Editing a nanobody against SETMAR

The target is histone-lysine N-methyltransferase SETMAR from Aculeata: MSAAYTKRLEAVFLRCHPKGPKLSFTSAAKYLHKSTQFVKKWVERYKETKNVDDLPNRGLKQSSDIRENKMILRLFEKNPTLSLRKGQAFLARKGINVGITTLKRRLDEHGVKWHST

The starting nanobody, numbered sequentially along its chain: QVQLQESGGGLVQAGGSLRLSCTYSGQTDNILLIGWFRQAPGKERETVATIYIPLGLIQYADAVKGRFTISRDNAKDTVYLEMNSLKPEDTAVYYCASIHRSSDGGFKYNWGQGTQVTVSS

Modelled complex:
């Protein structure tokens, strides 16, 4: 994990994570030695993902993300000659929008092969 | 990766006490929160008590305030839940869990295996 994500994620956790302490913007900024604008920026960025972990009452987005990852892995396992760009295009037609770098990383993390043409 | 192991569950009569332990090991640098959750039969898993690790901030569910105490022993990498004045409603599987920063720009849970607590009337 990059150092850039450490304080950003802590700001989000302190301010708005369902299991976090829900500090004010000012209190969270003070503990992180950052500005209130830093906390507001990263909280707003995180809200776009809507990744809120309420076990086992997680919303459809969490289940959808798990299904998307499974579909990605299955596609390349069944089609080992598929390029990353062709796979990306296929996934996009299925409503799964993932960048090439992210796609490569997920496949590599699970030991799934892909064709580098 | 963090490994969590619970112990201390069992059968106890109403009004009694139990102490749960959770030992954590592995990559602990990214832990933001560690604590206790529970799930009773036919119910959803719920928060019981947590510690926000960087600041030591403690939170309790309303149902356990004044009866349960969470504490941490940093020398032993262990979190405890002291449960007093137990009620049949406290019967559940109790899980230790931690929440970590994730490299994907989000948060990740790690769960223990759970320990059964049964409170008889």
């Amino acid at each position: 994990m990059s150092a850039a994500y450490t304080k950003r994620l802590e700001a989000v956790f302190l301010r708005c994570h369902p299991k976090g302490p829900k500090l004010s913007f000012t209190s969270a900024a003070k503990y992180l030695h950052k500005s209130t604008q830093f906390v507001k920026k990263w909280v707003e960025r995180y809200k776009e993902t809507k990744n809120v972990d309420d076990l086992p009452n997680r919303g459809l987005k969490q289940s959808s993300d798990i299904r998307e990852n499974k579909m990605i892995l299955r596609l390349f396992e069944k089609n080992p000659t598929l390029s990353l760009r062709k796979g990306q295009a296929f996934l996009a037609r299925k409503g799964i929008n993932v960048g090439i770098t992210t796609l490569k990383r997920r496949l590599d993390e699970h030991g799934v092969k892909w064709h580098s043409t | 990766q963090v490994q969590l192991q619970e112990s201390g569950g069992g059968l106890v009569q109403a009004g009694g006490s139990l102490r749960l332990s959770c030992t954590y090991s592995g990559q602990t640098d990214n832990i933001l929160l560690i604590g206790w959750f529970r799930q009773a039969p036919g119910k959803e898993r719920e928060t019981v008590a947590t510690i926000y690790i960087p600041l030591g901030l403690i939170q309790y569910a309303d149902a356990v305030k004044g009866r349960f105490t969470i504490s941490r022993d940093n020398a032993k990498d262990t979190v405890y839940l002291e449960m007093n004045s137990l009620k049949p409603e406290d019967t559940a599987v109790y899980y230790c869990a931690s929440i970590h920063r994730s490299s994907d720009g989000g948060f990740k849970y790690n769960w223990g295996q759970g320990t059964q607590v049964t409170v008889s009337s």

All structures and outcomes here are computed predictions, not measurements.

1. Q: The binder's Leu32 touches the target's Glu10 and Phe13, its Leu33 touches Phe13 and Lys19, and its Tyr52 touches Phe13, Leu14 and Pro21. Do arginines in place of Leu32 and Tyr52, with glutamate in place of Leu33, raise predicted binding? A: They don't; they lower it sharply, and no reliable pose emerges. Charges probably suit the greasy surface around Phe13 poorly.

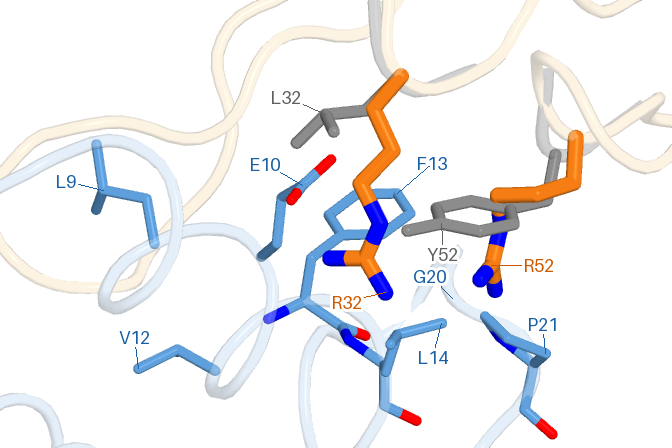
Arginines at binder positions 32 and 52, overlaid on the earlier pose near the target's Glu10, Phe13 and Leu14, with old side chains gray, new ones orange and target residues blue. The close-ups each come from a single predicted structure, whose polar contacts are dashed; the text follows the consensus of the predictions, so the two can differ.

2. Q: Would tryptophan in place of Tyr52, the CDR2 ring against the target's Phe13, Leu14 and Pro21, be expected to outcompete the starting design? A: No, it would plausibly lose badly. The binder has no convincing placement, perhaps because the larger ring doesn't fit.

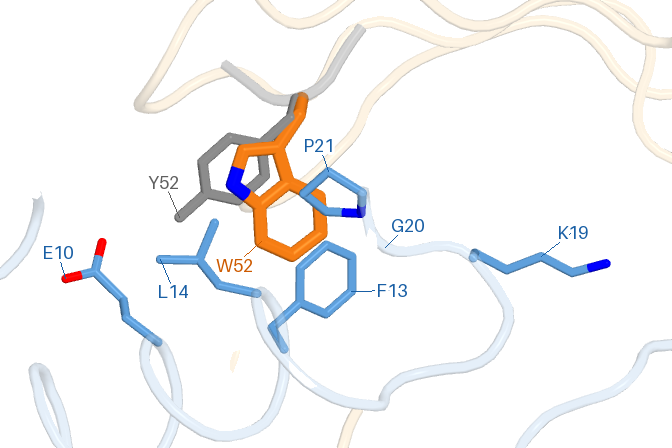
Tryptophan in place of Tyr52, overlaid on the earlier pose near the target's Phe13, Leu14 and Pro21.

3. Q: The binder's Leu55 rests on the target's Tyr31, while Gly106 grazes Leu9 and Tyr46, and Tyr109 grazes His17 and Lys19. How does a candidate fare with tyrosine in place of Leu55, serine in place of Gly106 and aspartate in place of Tyr109? A: It is predicted to fare better, and becomes the working design with all three edits. Tyr55 keeps the packing and hydrogen-bonds to Tyr31's backbone, Asp109 forms a salt bridge with Lys19, and Ser106 stays peripheral. The pose shifts, bringing the binder's Leu57 onto Tyr31, Gln59 onto Pro21 and Ile99 onto His17, while Leu33 and Thr47 leave Lys19. The new polar pairings may help, but no single edit can take the credit.

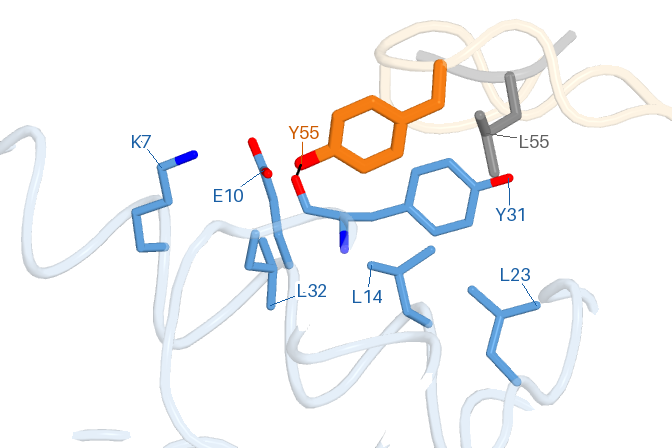
Tyrosine in place of Leu55, with the target's Leu14, Leu23 and Tyr31.

4. Q: The binder's Leu33, in CDR1, lies against the target's Phe13. Does isoleucine in its place gain or lose affinity? A: It loses predicted affinity. Ile33 still touches Phe13, so the contacts don't explain the drop; branching nearer the backbone may fit less comfortably.

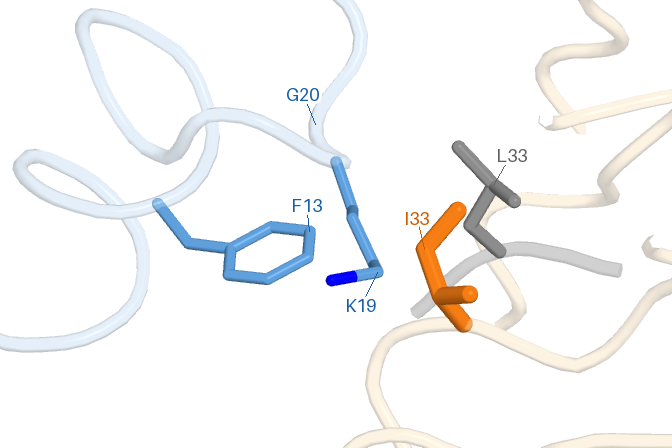
Isoleucine in place of Leu33, with the target's Phe13 and Lys19.

5. Q: The binder's Leu32 and Tyr52 both meet the target's Phe13, and Asp109 pairs with Lys19. Do glycine in place of Leu32, histidine in place of Tyr52 and tyrosine in place of Asp109 raise predicted binding? A: They don't; it falls steeply, with no dependable pose. Thinner cover over Phe13 and the missing charge could both contribute.

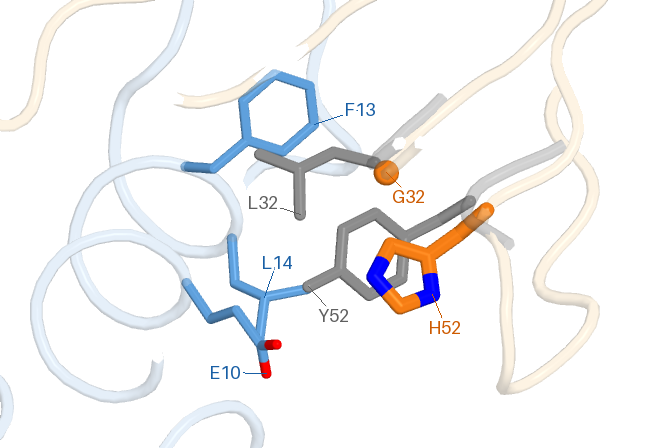
Glycine at 32 and histidine at 52, overlaid on the earlier pose near the target's Glu10, Phe13 and Leu14.

6. Q: In CDR3, Ser103 and Gly105 only skim the target, while Phe107 nestles among its Leu9, Val12, Phe13, His17 and Tyr46. Would tyrosine in place of Ser103, histidine in place of Gly105 and alanine in place of Phe107 be expected to outcompete the working design? A: No, this candidate would plausibly lose by a wide margin, and its pose is uncertain. Alanine likely leaves the ring's pocket mostly empty, though the other edits may matter.

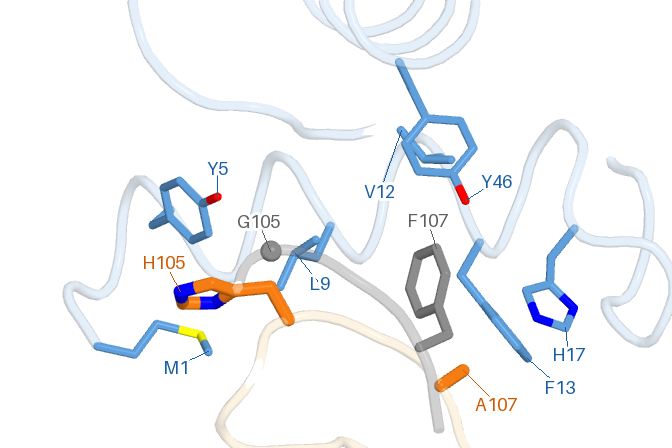
Histidine at 105 and alanine at 107, with the target's Leu9, Val12, Phe13 and Tyr46.

7. Q: Thr50, in CDR2, makes no lasting contact with the target. How does glutamine in its place fare? A: It is predicted to fare far worse. Gln50 brushes the target's Lys19, Gly20 and Pro21, while the binder's Phe37 loses Lys19 and Ile99 loses His17. The longer side chain may push this target loop away.

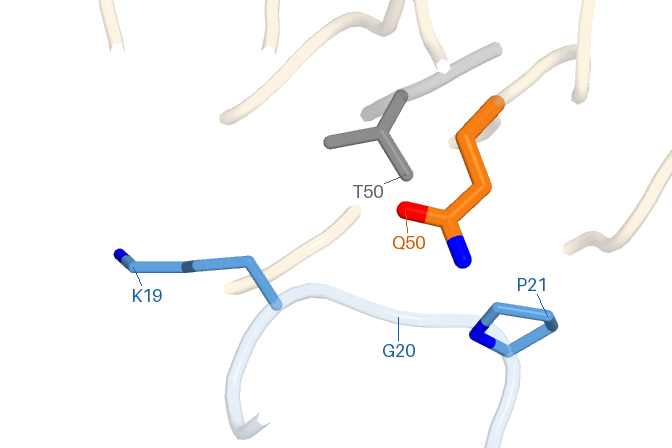
Glutamine in place of Thr50, with the target's Lys19, Gly20 and Pro21.

8. Q: The binder's Tyr55 and Leu57 touch the target's Tyr31, and Gln59 touches Pro21. Is affinity gained or lost with leucine in place of Tyr55, tryptophan in place of Leu57 and tyrosine in place of Gln59? A: Neither; predicted affinity is about conserved, and the working design stays. Trp57 spreads across Pro21, Leu23 and Tyr31, but Tyr59 finds no steady partner, and position 55's hydrogen bond and Asp109's salt bridge disappear. Gains and losses may cancel.

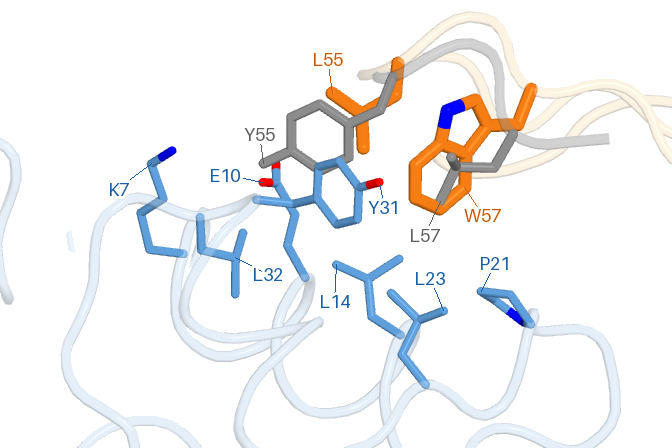
Leucine at 55 and tryptophan at 57, with the target's Pro21, Leu23 and Tyr31.

9. Q: The binder's Tyr55 bonds to the target's Tyr31, Arg101 lies along Met1, Thr6 and Leu9, and Gly105 skims Tyr5 and its surroundings. Do leucine in place of Tyr55, glutamine in place of Arg101 and isoleucine in place of Gly105 raise predicted binding? A: They don't; they lower it. Gln101 hydrogen-bonds to Thr6, and Ile105 packs widely and pairs with the backbone of the target's Val52. However, position 55's hydrogen bond goes and Leu57 leaves Tyr31. Extra contacts need not mean a better design.

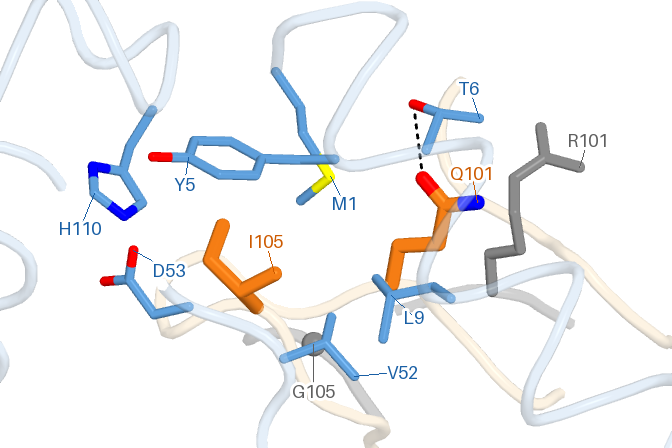
Glutamine at 101 and isoleucine at 105, with the target's Tyr5, Thr6, Leu9 and Val52.

10. Q: The binder's Leu32 touches the target's Phe13, Arg101 touches Met1, Thr6 and Leu9, and Asp109 pairs with Lys19. Would methionine in place of Leu32, phenylalanine in place of Arg101 and tryptophan in place of Asp109 be expected to outcompete the working design? A: No, they would plausibly lose heavily. Without a trustworthy pose the cause is unclear, though added bulk and the lost charge pairing are possibilities.

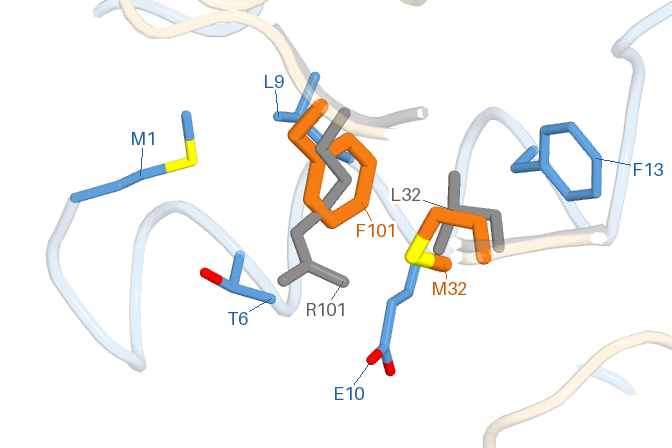
Methionine at 32 and phenylalanine at 101, with the target's Thr6, Leu9 and Phe13.

11. Q: The binder's Tyr52 covers the target's Phe13 and Leu14, while Ser102 and Ser106 lightly touch Leu9. How does a candidate fare with histidine in place of Tyr52 and glycines in place of both serines? A: It is predicted to fare much worse. His52 keeps both neighbors and the glycines stay marginal, but Asp109's salt bridge breaks. A smaller, more polar ring or a floppier CDR3 could be responsible.

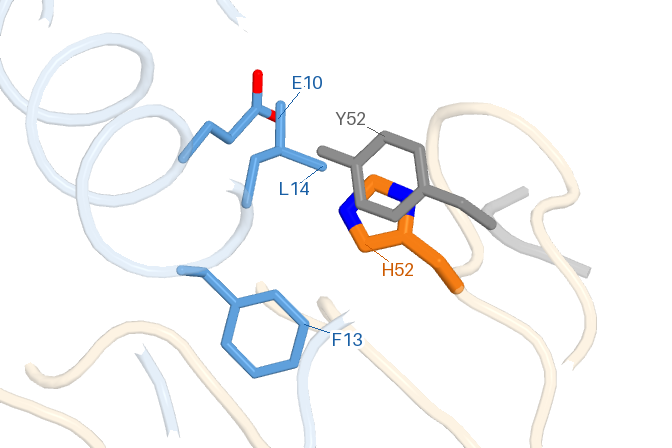
Histidine in place of Tyr52, with the target's Glu10, Phe13 and Leu14.

12. Q: The binder's Leu32, Tyr52 and Phe107 all meet the target's Phe13. Is affinity gained or lost with methionine in place of Leu32, phenylalanine in place of Tyr52 and arginine in place of Phe107? A: Predicted affinity drops greatly, and no clear pose forms. A charge in Phe107's largely nonpolar pocket is a likely cause, although it isn't tested alone.

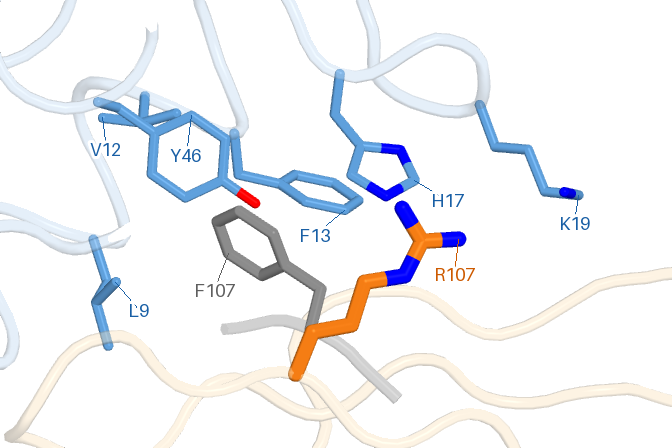
Arginine in place of Phe107, overlaid on the earlier pose near the target's Leu9, Val12, Phe13 and Tyr46.

13. Q: The binder's Tyr55 packs against the target's Tyr31 and bonds to its backbone. Does proline in its place raise predicted binding? A: It doesn't; it lowers it greatly. Pro55 still touches Tyr31, but the bond is gone, Leu57 loses Tyr31, and Tyr52 trades Leu14 for Lys19 and Gly20. Leucine also lacks that bond yet is tolerated in candidate 8, so proline probably distorts CDR2.

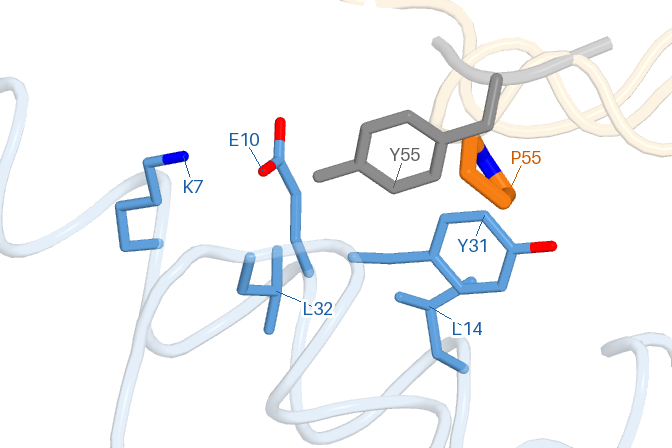
Proline in place of Tyr55, with the target's Leu14 and Tyr31.

14. Q: The binder's Thr50 has no steady partner, Gly105 only skims the target, and Phe107 fills the pocket by Val12 and Tyr46. Would serine in place of Thr50, aspartate in place of Gly105 and isoleucine in place of Phe107 be expected to outcompete the working design? A: No, they would plausibly fall far behind, with no settled pose. Being hydrophobic may not be enough at 107, though the other edits cloud that inference.

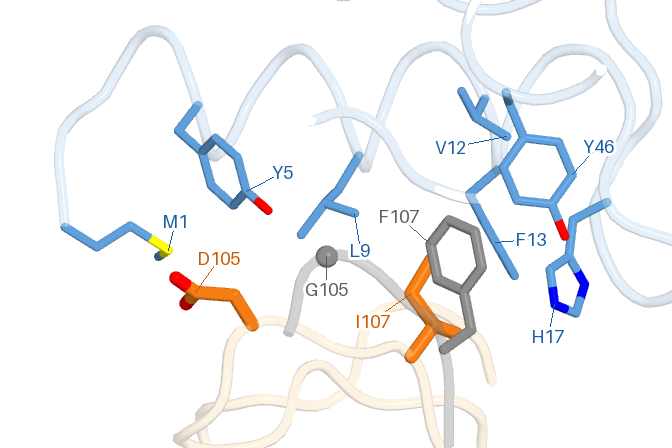
Aspartate at 105 and isoleucine at 107, with the target's Tyr5, Leu9, Phe13 and Tyr46.

15. Q: The binder's Tyr55 holds the target's Tyr31, Arg101 touches Met1, Thr6 and Leu9, and Asp104 grazes Asn51. How does a candidate fare with leucine in place of Tyr55, serine in place of Arg101 and tyrosine in place of Asp104? A: It is predicted to fare about equally, and is not kept. Ser101 reaches only Leu9, and position 55's hydrogen bond and Asp109's salt bridge vanish. New bonds from the CDR3 backbone to the target's Asn51 and Val52 may compensate.

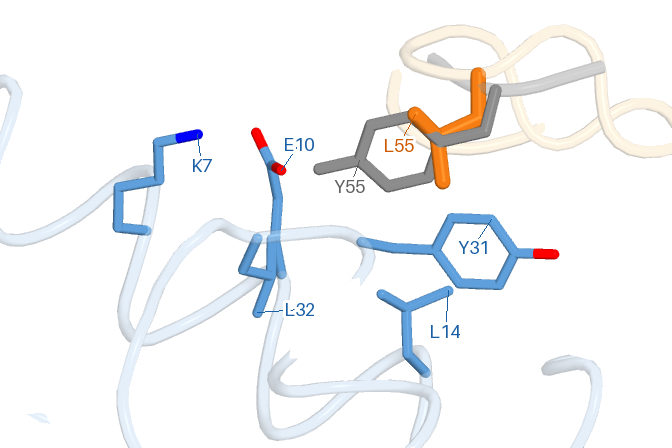
Leucine in place of Tyr55, with the target's Leu14 and Tyr31.

16. Q: The binder's Arg101 lies along the target's Met1, Thr6 and Leu9. Does isoleucine in its place gain or lose affinity? A: It gains predicted affinity, and the edit is kept. Ile101 retains Met1 and Leu9, and the binder's Tyr52 gains a hydrogen bond to Glu10, though Ile99 leaves His17. A compact nonpolar side chain likely suits these greasy neighbors better than a long charged one.

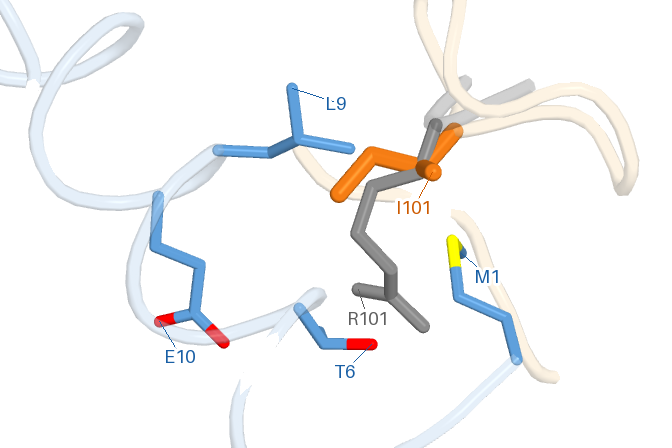
Isoleucine in place of Arg101, with the target's Met1, Thr6, Leu9 and Glu10.

Candidate 16 is the best overall, carrying Tyr55, Ile101, Ser106 and Asp109. It is predicted to bind far better than the start, with moderate confidence in its modelled interface.

Its sequence: QVQLQESGGGLVQAGGSLRLSCTYSGQTDNILLIGWFRQAPGKERETVATIYIPYGLIQYADAVKGRFTISRDNAKDTVYLEMNSLKPEDTAVYYCASIHISSDGSFKDNWGQGTQVTVSS

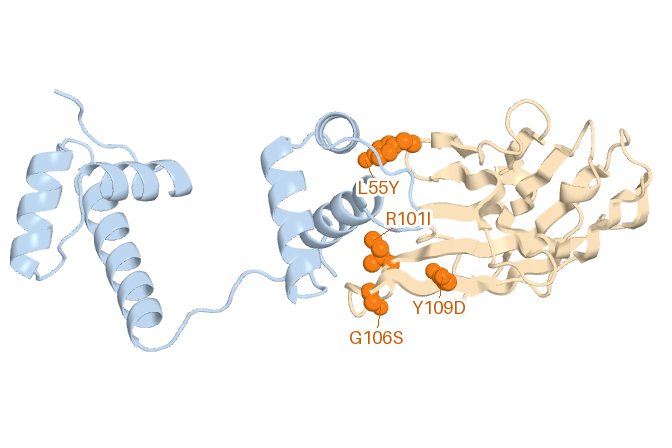
The final complex, with the target pale blue, the binder pale orange and the changed side chains as orange spheres.

So what does this target want? The predictions favor nonpolar cover around its Phe13, supplied by the binder's Leu32, Leu33, Tyr52, Ile99 and Phe107. Every candidate replacing Tyr52 or Phe107 falls far behind, although only tryptophan at 52 is tested alone. They also favor a compact hydrophobic residue at 101, against the target's Met1 and Leu9. Toward the edges, Tyr55 and Leu57 meet the target's Tyr31 and Asp109 pairs with its Lys19, though the polar bonds there appear replaceable.

The predictions argue against charges in the patch around Phe13, isoleucine at 33, a long side chain such as glutamine at 50, tryptophan at 52 and proline at 55.